Nanobody substitutions against the Asl7359 protein

The nanobody covered a largely helical surface of Asl7359, a protein from Nostocaceae, where acidic side chains lay among hydrophobic and small polar ones. All structures and outcomes here came from a structure prediction model, and real binding may differ.

Target sequence: MNNTTKNTLSSEMSDEDWFNLGKSDAWAGKPKTPPEQDAQAASMYDLGYAEGEITHSPTQTPKAQQ

Starting nanobody: QVQLVESGGGLVQPGGSLRLSCAASGIIFSRAVMGWYRQAPGKQRELVARSITKSLINYADSVKGRFTISRDNDKSTVYLQMNSLKPEDTAVYYCNIWYVDQSTGRPGDSWGQGTQVTVSS

Predicted structure:
Amino acid sequence: MNNTTKNTLSSEMSDEDWFNLGKSDAWAGKPKTPPEQDAQAASMYDLGYAEGEITHSPTQTPKAQQ
Amino acid sequence: QVQLVESGGGLVQPGGSLRLSCAASGIIFSRAVMGWYRQAPGKQRELVARSITKSLINYADSVKGRFTISRDNDKSTVYLQMNSLKPEDTAVYYCNIWYVDQSTGRPGDSWGQGTQVTVSS
């Protein structure tokens, strides 16, 4: 999802969606590109991205064996 | 400057309940990830519960089903309802707030001073 598409979708996505998108972007090695027109969404994206930088993608062994 | 004030700890019997509170100031609360960590004597600090949003929540396996994290953004407060308490839950409980610093645009976090929870007969 590029920055223009993110700005178009900001009112349609939840805080959960933004956090998870930021995490997914970091796992994919994409540049950090928060939505520009929604400070709430941008904050959630930025925190998700930061978490993605310190965790591993879903293709890694899960932290719990359950 | 972010400030965190925990309250609600104390001494309780096994099977009892406590509700911890953490009031935060100096941040936009709706833009923060909030959590509770605990540290027992001689052990490392461990995650108990983390509220990423009101509905996206992580619990440690050892507390799932017994503890409930919730937040009130209007009061800038995060809560931990602890039910069915066990002696193993005895620890100092710390509030943690993880947020984007508005002046730098970078993530930062803050820790409370801790509140003692003691579960003993």

Residues were numbered sequentially along each chain, without an antibody numbering scheme. At the start, the binder's CDR1 loop met target A39, Q40 and S43. CDR2 covered target D15, E16 and F19 and formed a salt bridge from binder R50 to target E51, while CDR3 lay over target L47, A50 and E51. Each round was built on and compared with the current lead, the best design up to that point. Substitutions always refer to the binder.

Round 1 combined S55V in CDR2 with Y99D in CDR3, and predicted binding was reduced. The complex could not be modelled reliably. Valine lacked the hydroxyl through which S55 had hydrogen-bonded to target E16, and aspartate added negative charge where Y99 had brushed target L47. Either could have been responsible.

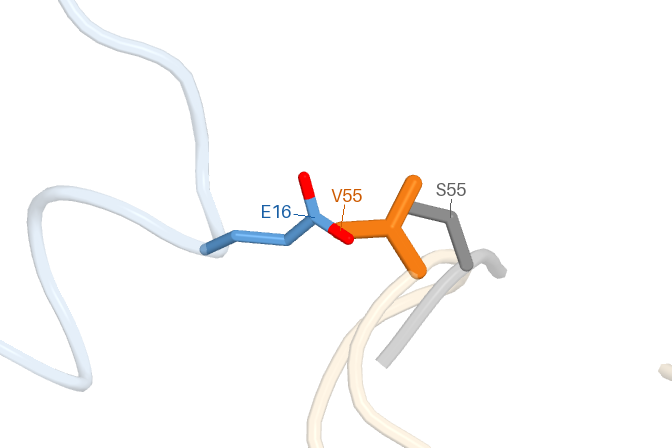
S55V near target E16, overlaid on the earlier pose, with the old side chain gray, the new one orange and target residues blue. The close-ups each come from a single predicted structure, whose polar contacts are dashed; the description keeps to bonds found in a majority of the models.

In round 2, S30Q in CDR1 and W98Y in CDR3 were predicted to weaken binding. Again there was no dependable binding geometry. Serine had hydrogen-bonded to target Q40, with a backbone hydrogen bond alongside, and tryptophan had covered target L47, A50 and E51. A longer side chain at 30 or a smaller ring at 98 may have fitted poorly.

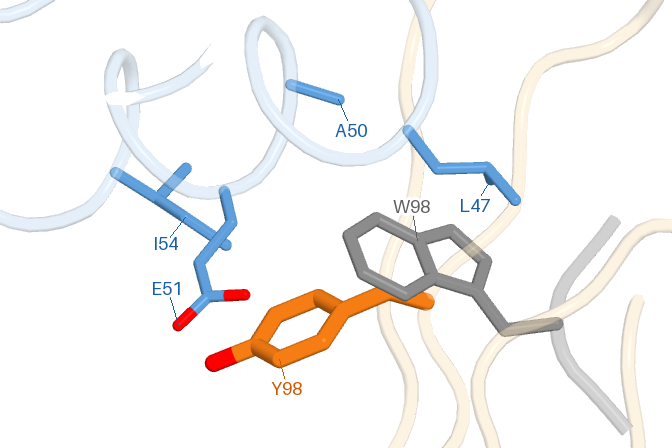
W98Y with target L47, A50, E51 and I54.

Round 3 introduced L56M and N58E in CDR2, and predicted affinity was higher, making this the current lead. M56 gave up leucine's backbone hydrogen bond to target E16 but rested against both E16 and F19, plausibly because flexible methionine could reach the aromatic ring. N58 had made no consistent contact, and E58 sat near target E51, a repulsive pairing that did not explain the gain.

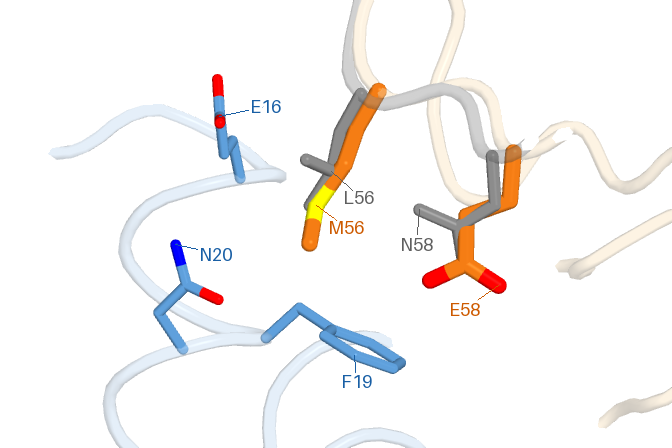
L56M and N58E with target E16, F19 and N20.

With P107A in CDR3, round 4 left predicted binding unchanged, and the lead was retained. Proline had rested on target A50, whereas alanine only grazed L47 and A50. The binder repositioned, gaining a backbone hydrogen bond from G105 to target K32 and losing both the M56 contact with F19 and the E58 approach to E51. These effects may have cancelled.

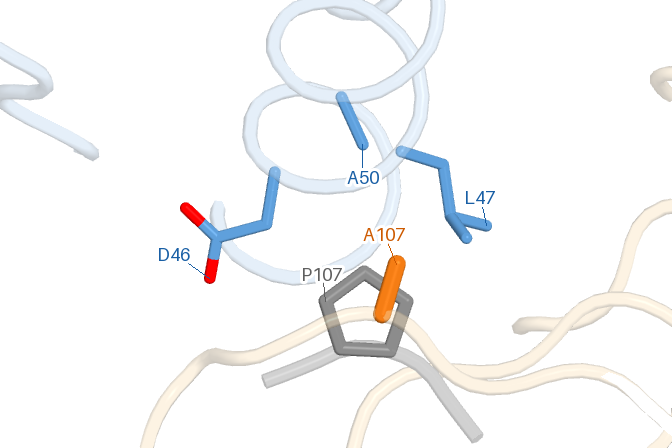
P107A with target D46, L47 and A50.

The round 5 pair, S30Y in CDR1 and I52V in CDR2, was disfavored by the calculation. No reliable complex emerged. Tyrosine put a large ring in place of the serine bonded to target Q40, while valine shortened the side chain lying against target F19.

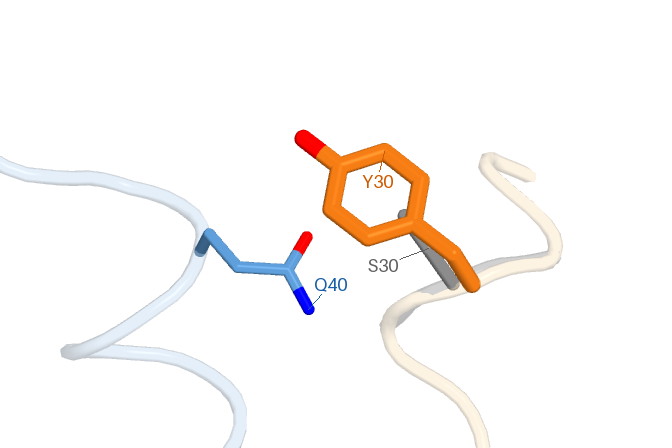
S30Y near target Q40, overlaid on the earlier pose.

Round 6 made Y99H and V100I in CDR3, which improved predicted binding and were both kept. Histidine skimmed target L47 just as tyrosine had. V100 had lain against target S43 and L47, and the larger isoleucine lay against D46 and L47. Better hydrophobic coverage was a plausible reason, although neither substitution was tested alone.

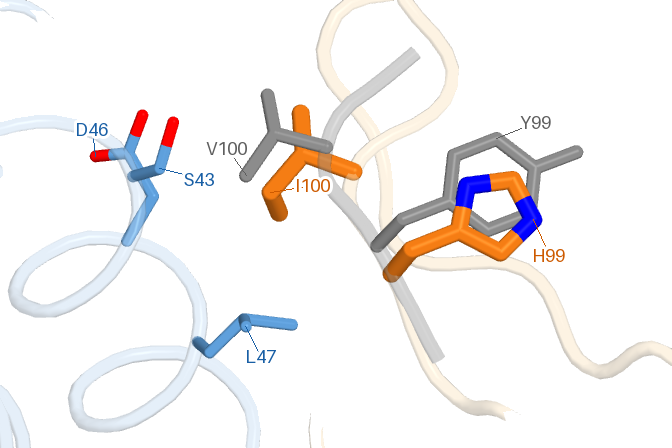
V100I and Y99H with target S43, D46 and L47.

In round 7, S30V and I100P were predicted to bind far worse. The model could not place the binder with any certainty. Valine removed the hydroxyl facing target Q40, and proline, which constrains the backbone, replaced the isoleucine covering target D46 and L47.

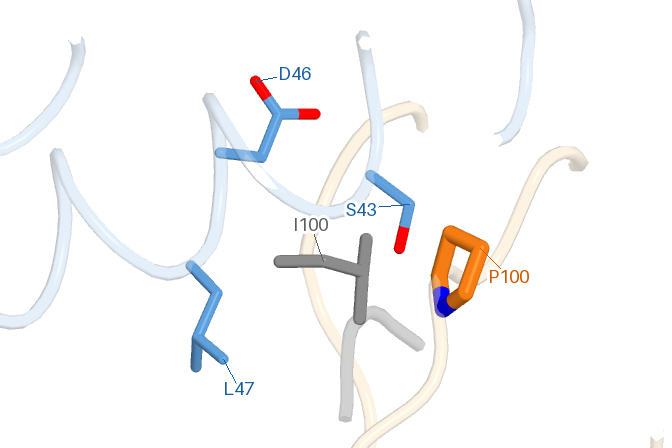
I100P with target S43, D46 and L47.

Round 8 tested W98R alone, and it was predicted to strengthen binding, so it joined the lead. Arginine made only glancing contact with target L47, A50 and I54, in place of tryptophan's broad coverage. Elsewhere, binder V33 settled against L47 and G105 gained a backbone hydrogen bond to target K32. Removing the bulky ring may have let the loops seat better, and positive charge may have suited this acidic face, though R98 formed no salt bridge.

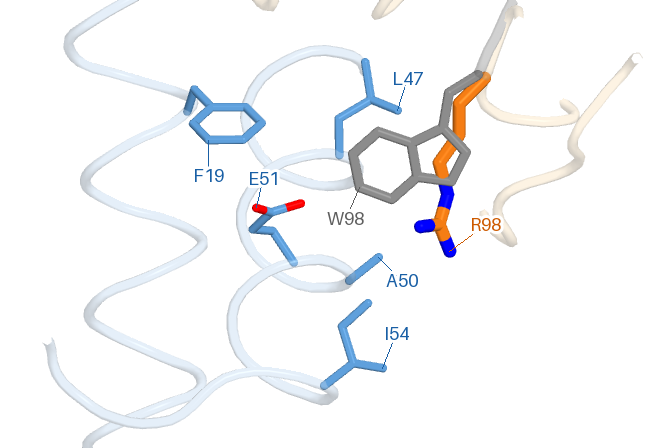
W98R with target F19, L47, A50, E51 and I54.

Round 9 brought T53V in CDR2 and G105S in CDR3, and predicted affinity was lower. Valine preserved threonine's contact with target D15 and E16 but could not make its hydrogen bond to E16. S105 kept the backbone bond to target K32. The missing hydroxyl was the likelier cause, though losing glycine's flexibility could also have mattered.

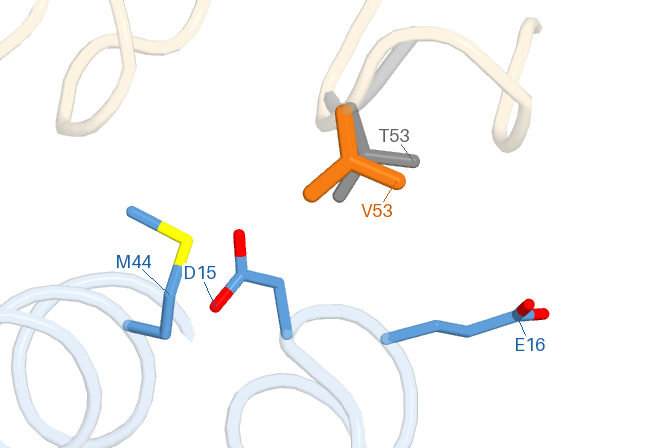
T53V with target D15, E16 and M44.

In round 10, R31G in CDR1 reduced predicted binding. Arginine had stretched across target A39, Q40 and S43 and hydrogen-bonded to Q40, while glycine offered only faint contact with Q40, S43, M44 and L47. Binder I100 picked up target S43, but V33 lost L47. The long polar side chain appeared to help anchor the loop.

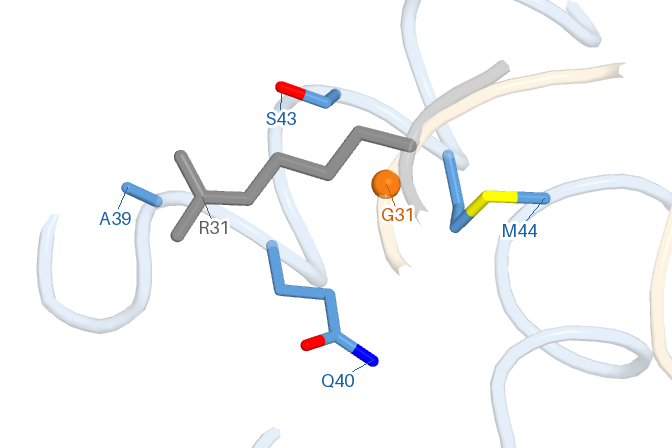
R31G with target A39, Q40, S43 and M44.

The calculation strongly disfavored S30I with R98E in round 11. It gave no trustworthy arrangement of the two chains. Isoleucine could not supply serine's side-chain bond to target Q40, and glutamate reversed the charge beside target L47, A50 and I54, where nearby E51 might have repelled it.

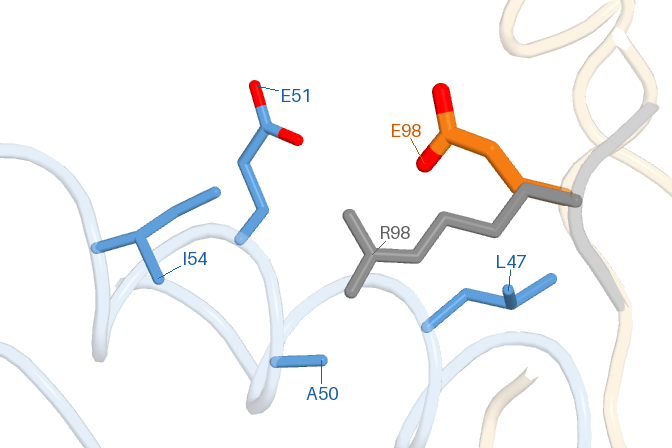
R98E with target L47, A50, E51 and I54, overlaid on the earlier pose.

Round 12 paired R98K with H99G, and the variant was predicted to bind worse. Lysine leaned more firmly on target L47 than arginine had, while glycine lost histidine's light touch there. The binder moved, and S30 lost its hydrogen bonds to target Q40. Binder R31 left A39 but gained a salt bridge to D15 and a backbone bond to Q40, and V33 reached target M44. Keeping a positive charge at 98 was not enough in this pair.

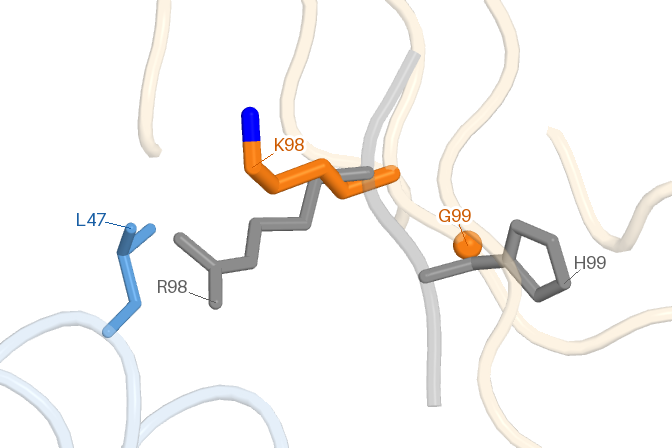
R98K and H99G with target L47, the old binder overlaid on the new pose.

For round 13, R50Y in CDR2 and I100V in CDR3, predicted affinity was much lower. Tyrosine only brushed target E51, where arginine had formed a salt bridge, and valine returned to S43 and L47. Binder R98 took up a bridge to E51 and E58 moved away from it, but M56 lost target F19. Since earlier leads had tolerated V100, losing R50 was the more probable cause.

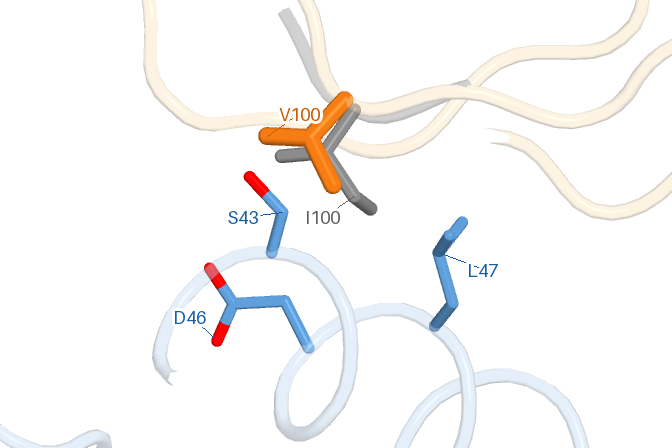
I100V with target S43, D46 and L47.

Q102E in CDR3, in round 14, made no clear difference to predicted binding and was not kept. Glutamine had only skirted target S43, and glutamate made no lasting contact, suggesting a peripheral position.

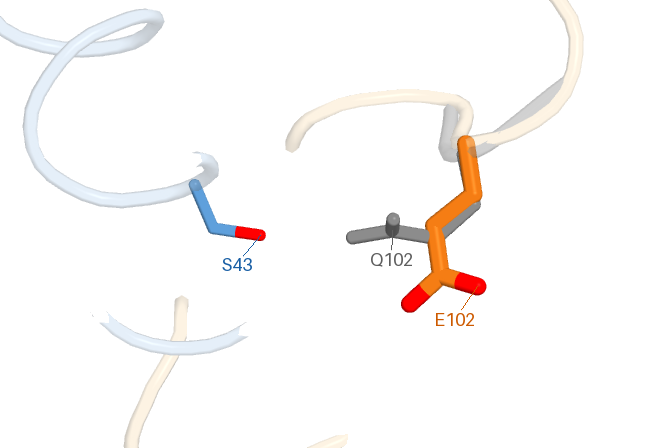
Q102E with target S43.

Round 15 tried A32F in CDR1, with predicted affinity about level and the lead unchanged. Despite its size, phenylalanine touched target L47 as lightly as alanine. Binder R31 exchanged target A39 for M44 and D15, forming a salt bridge with the latter, while S30 lost its backbone bond to Q40. Gains and losses seemed to balance.

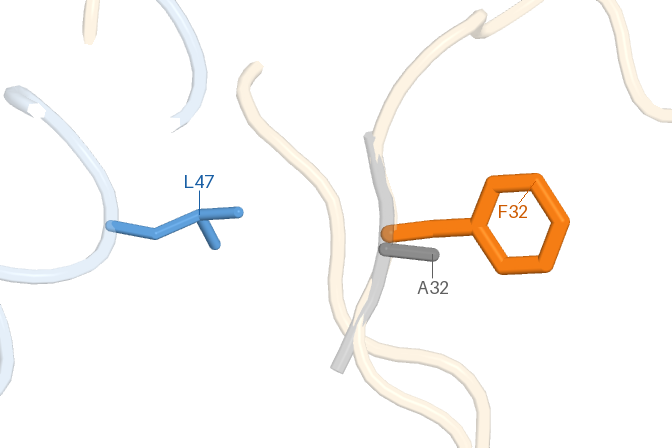
A32F with target L47.

In round 16, S30R and I52Q sharply reduced predicted binding. The binder's placement was unresolved. A long charged side chain replaced the serine at target Q40, and a polar amide replaced the hydrophobic partner of target F19. Both were plausible mismatches.

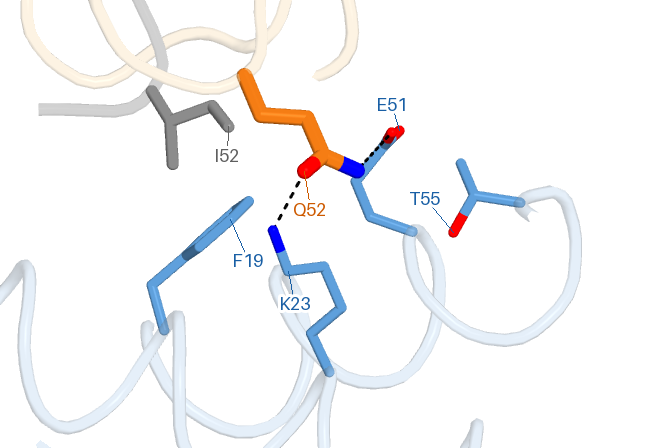
I52Q with target F19, K23, E51 and T55.

Round 17 combined M34V in CDR1 with P107A in CDR3 and was favored by the calculation, becoming the current lead. Neither residue at 34 contacted the target consistently, and alanine touched target A50 more lightly than proline, so the contacts did not explain the gain. P107A had been neutral in round 4, but on a different background, so M34V could not be given sole credit.

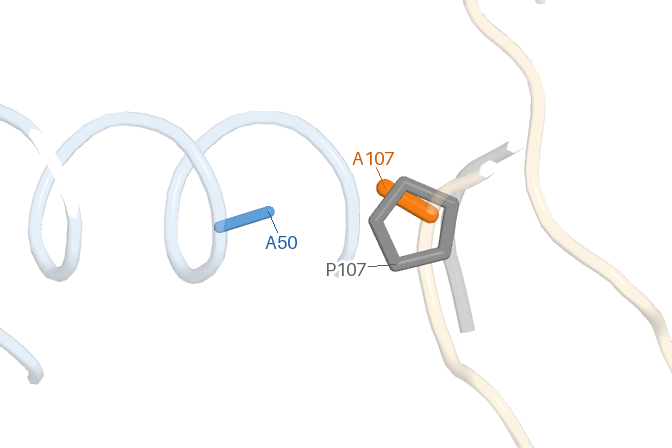
P107A with target A50.

This design was the best overall, carrying M34V, L56M, N58E, W98R, Y99H, V100I and P107A. It was predicted to bind far better than the start, with moderate confidence in the modelled interface.

Final nanobody: QVQLVESGGGLVQPGGSLRLSCAASGIIFSRAVVGWYRQAPGKQRELVARSITKSMIEYADSVKGRFTISRDNDKSTVYLQMNSLKPEDTAVYYCNIRHIDQSTGRAGDSWGQGTQVTVSS

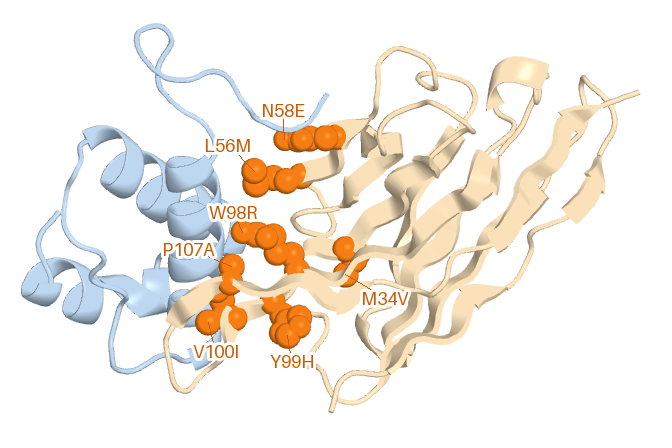
The final complex, with the target pale blue, the binder pale orange and side chains that differ from the start as orange spheres.

The predictions favored polar anchors around hydrophobic contacts. On the binder, that meant a small hydroxyl at 30 and arginine at 31 for target Q40, hydroxyls at 53 and 55 for E16, and arginine at 50 for E51. Aliphatic side chains suited the rest, with I52 and M56 against target F19 and V33 and I100 against L47. Arginine was preferred to tryptophan at 98, and the backbone at 105 reached target K32.

The substitutions to avoid were those that stripped the arginines at 31 or 50 or the hydroxyls facing E16, along with acidic residues at 98 or 99, proline at 100 and a smaller or polar residue at 52. Every variant replacing S30 lacked a reliable modelled complex, although each carried a second substitution. Of these cautions, only the one for R31 rested on a substitution tested alone.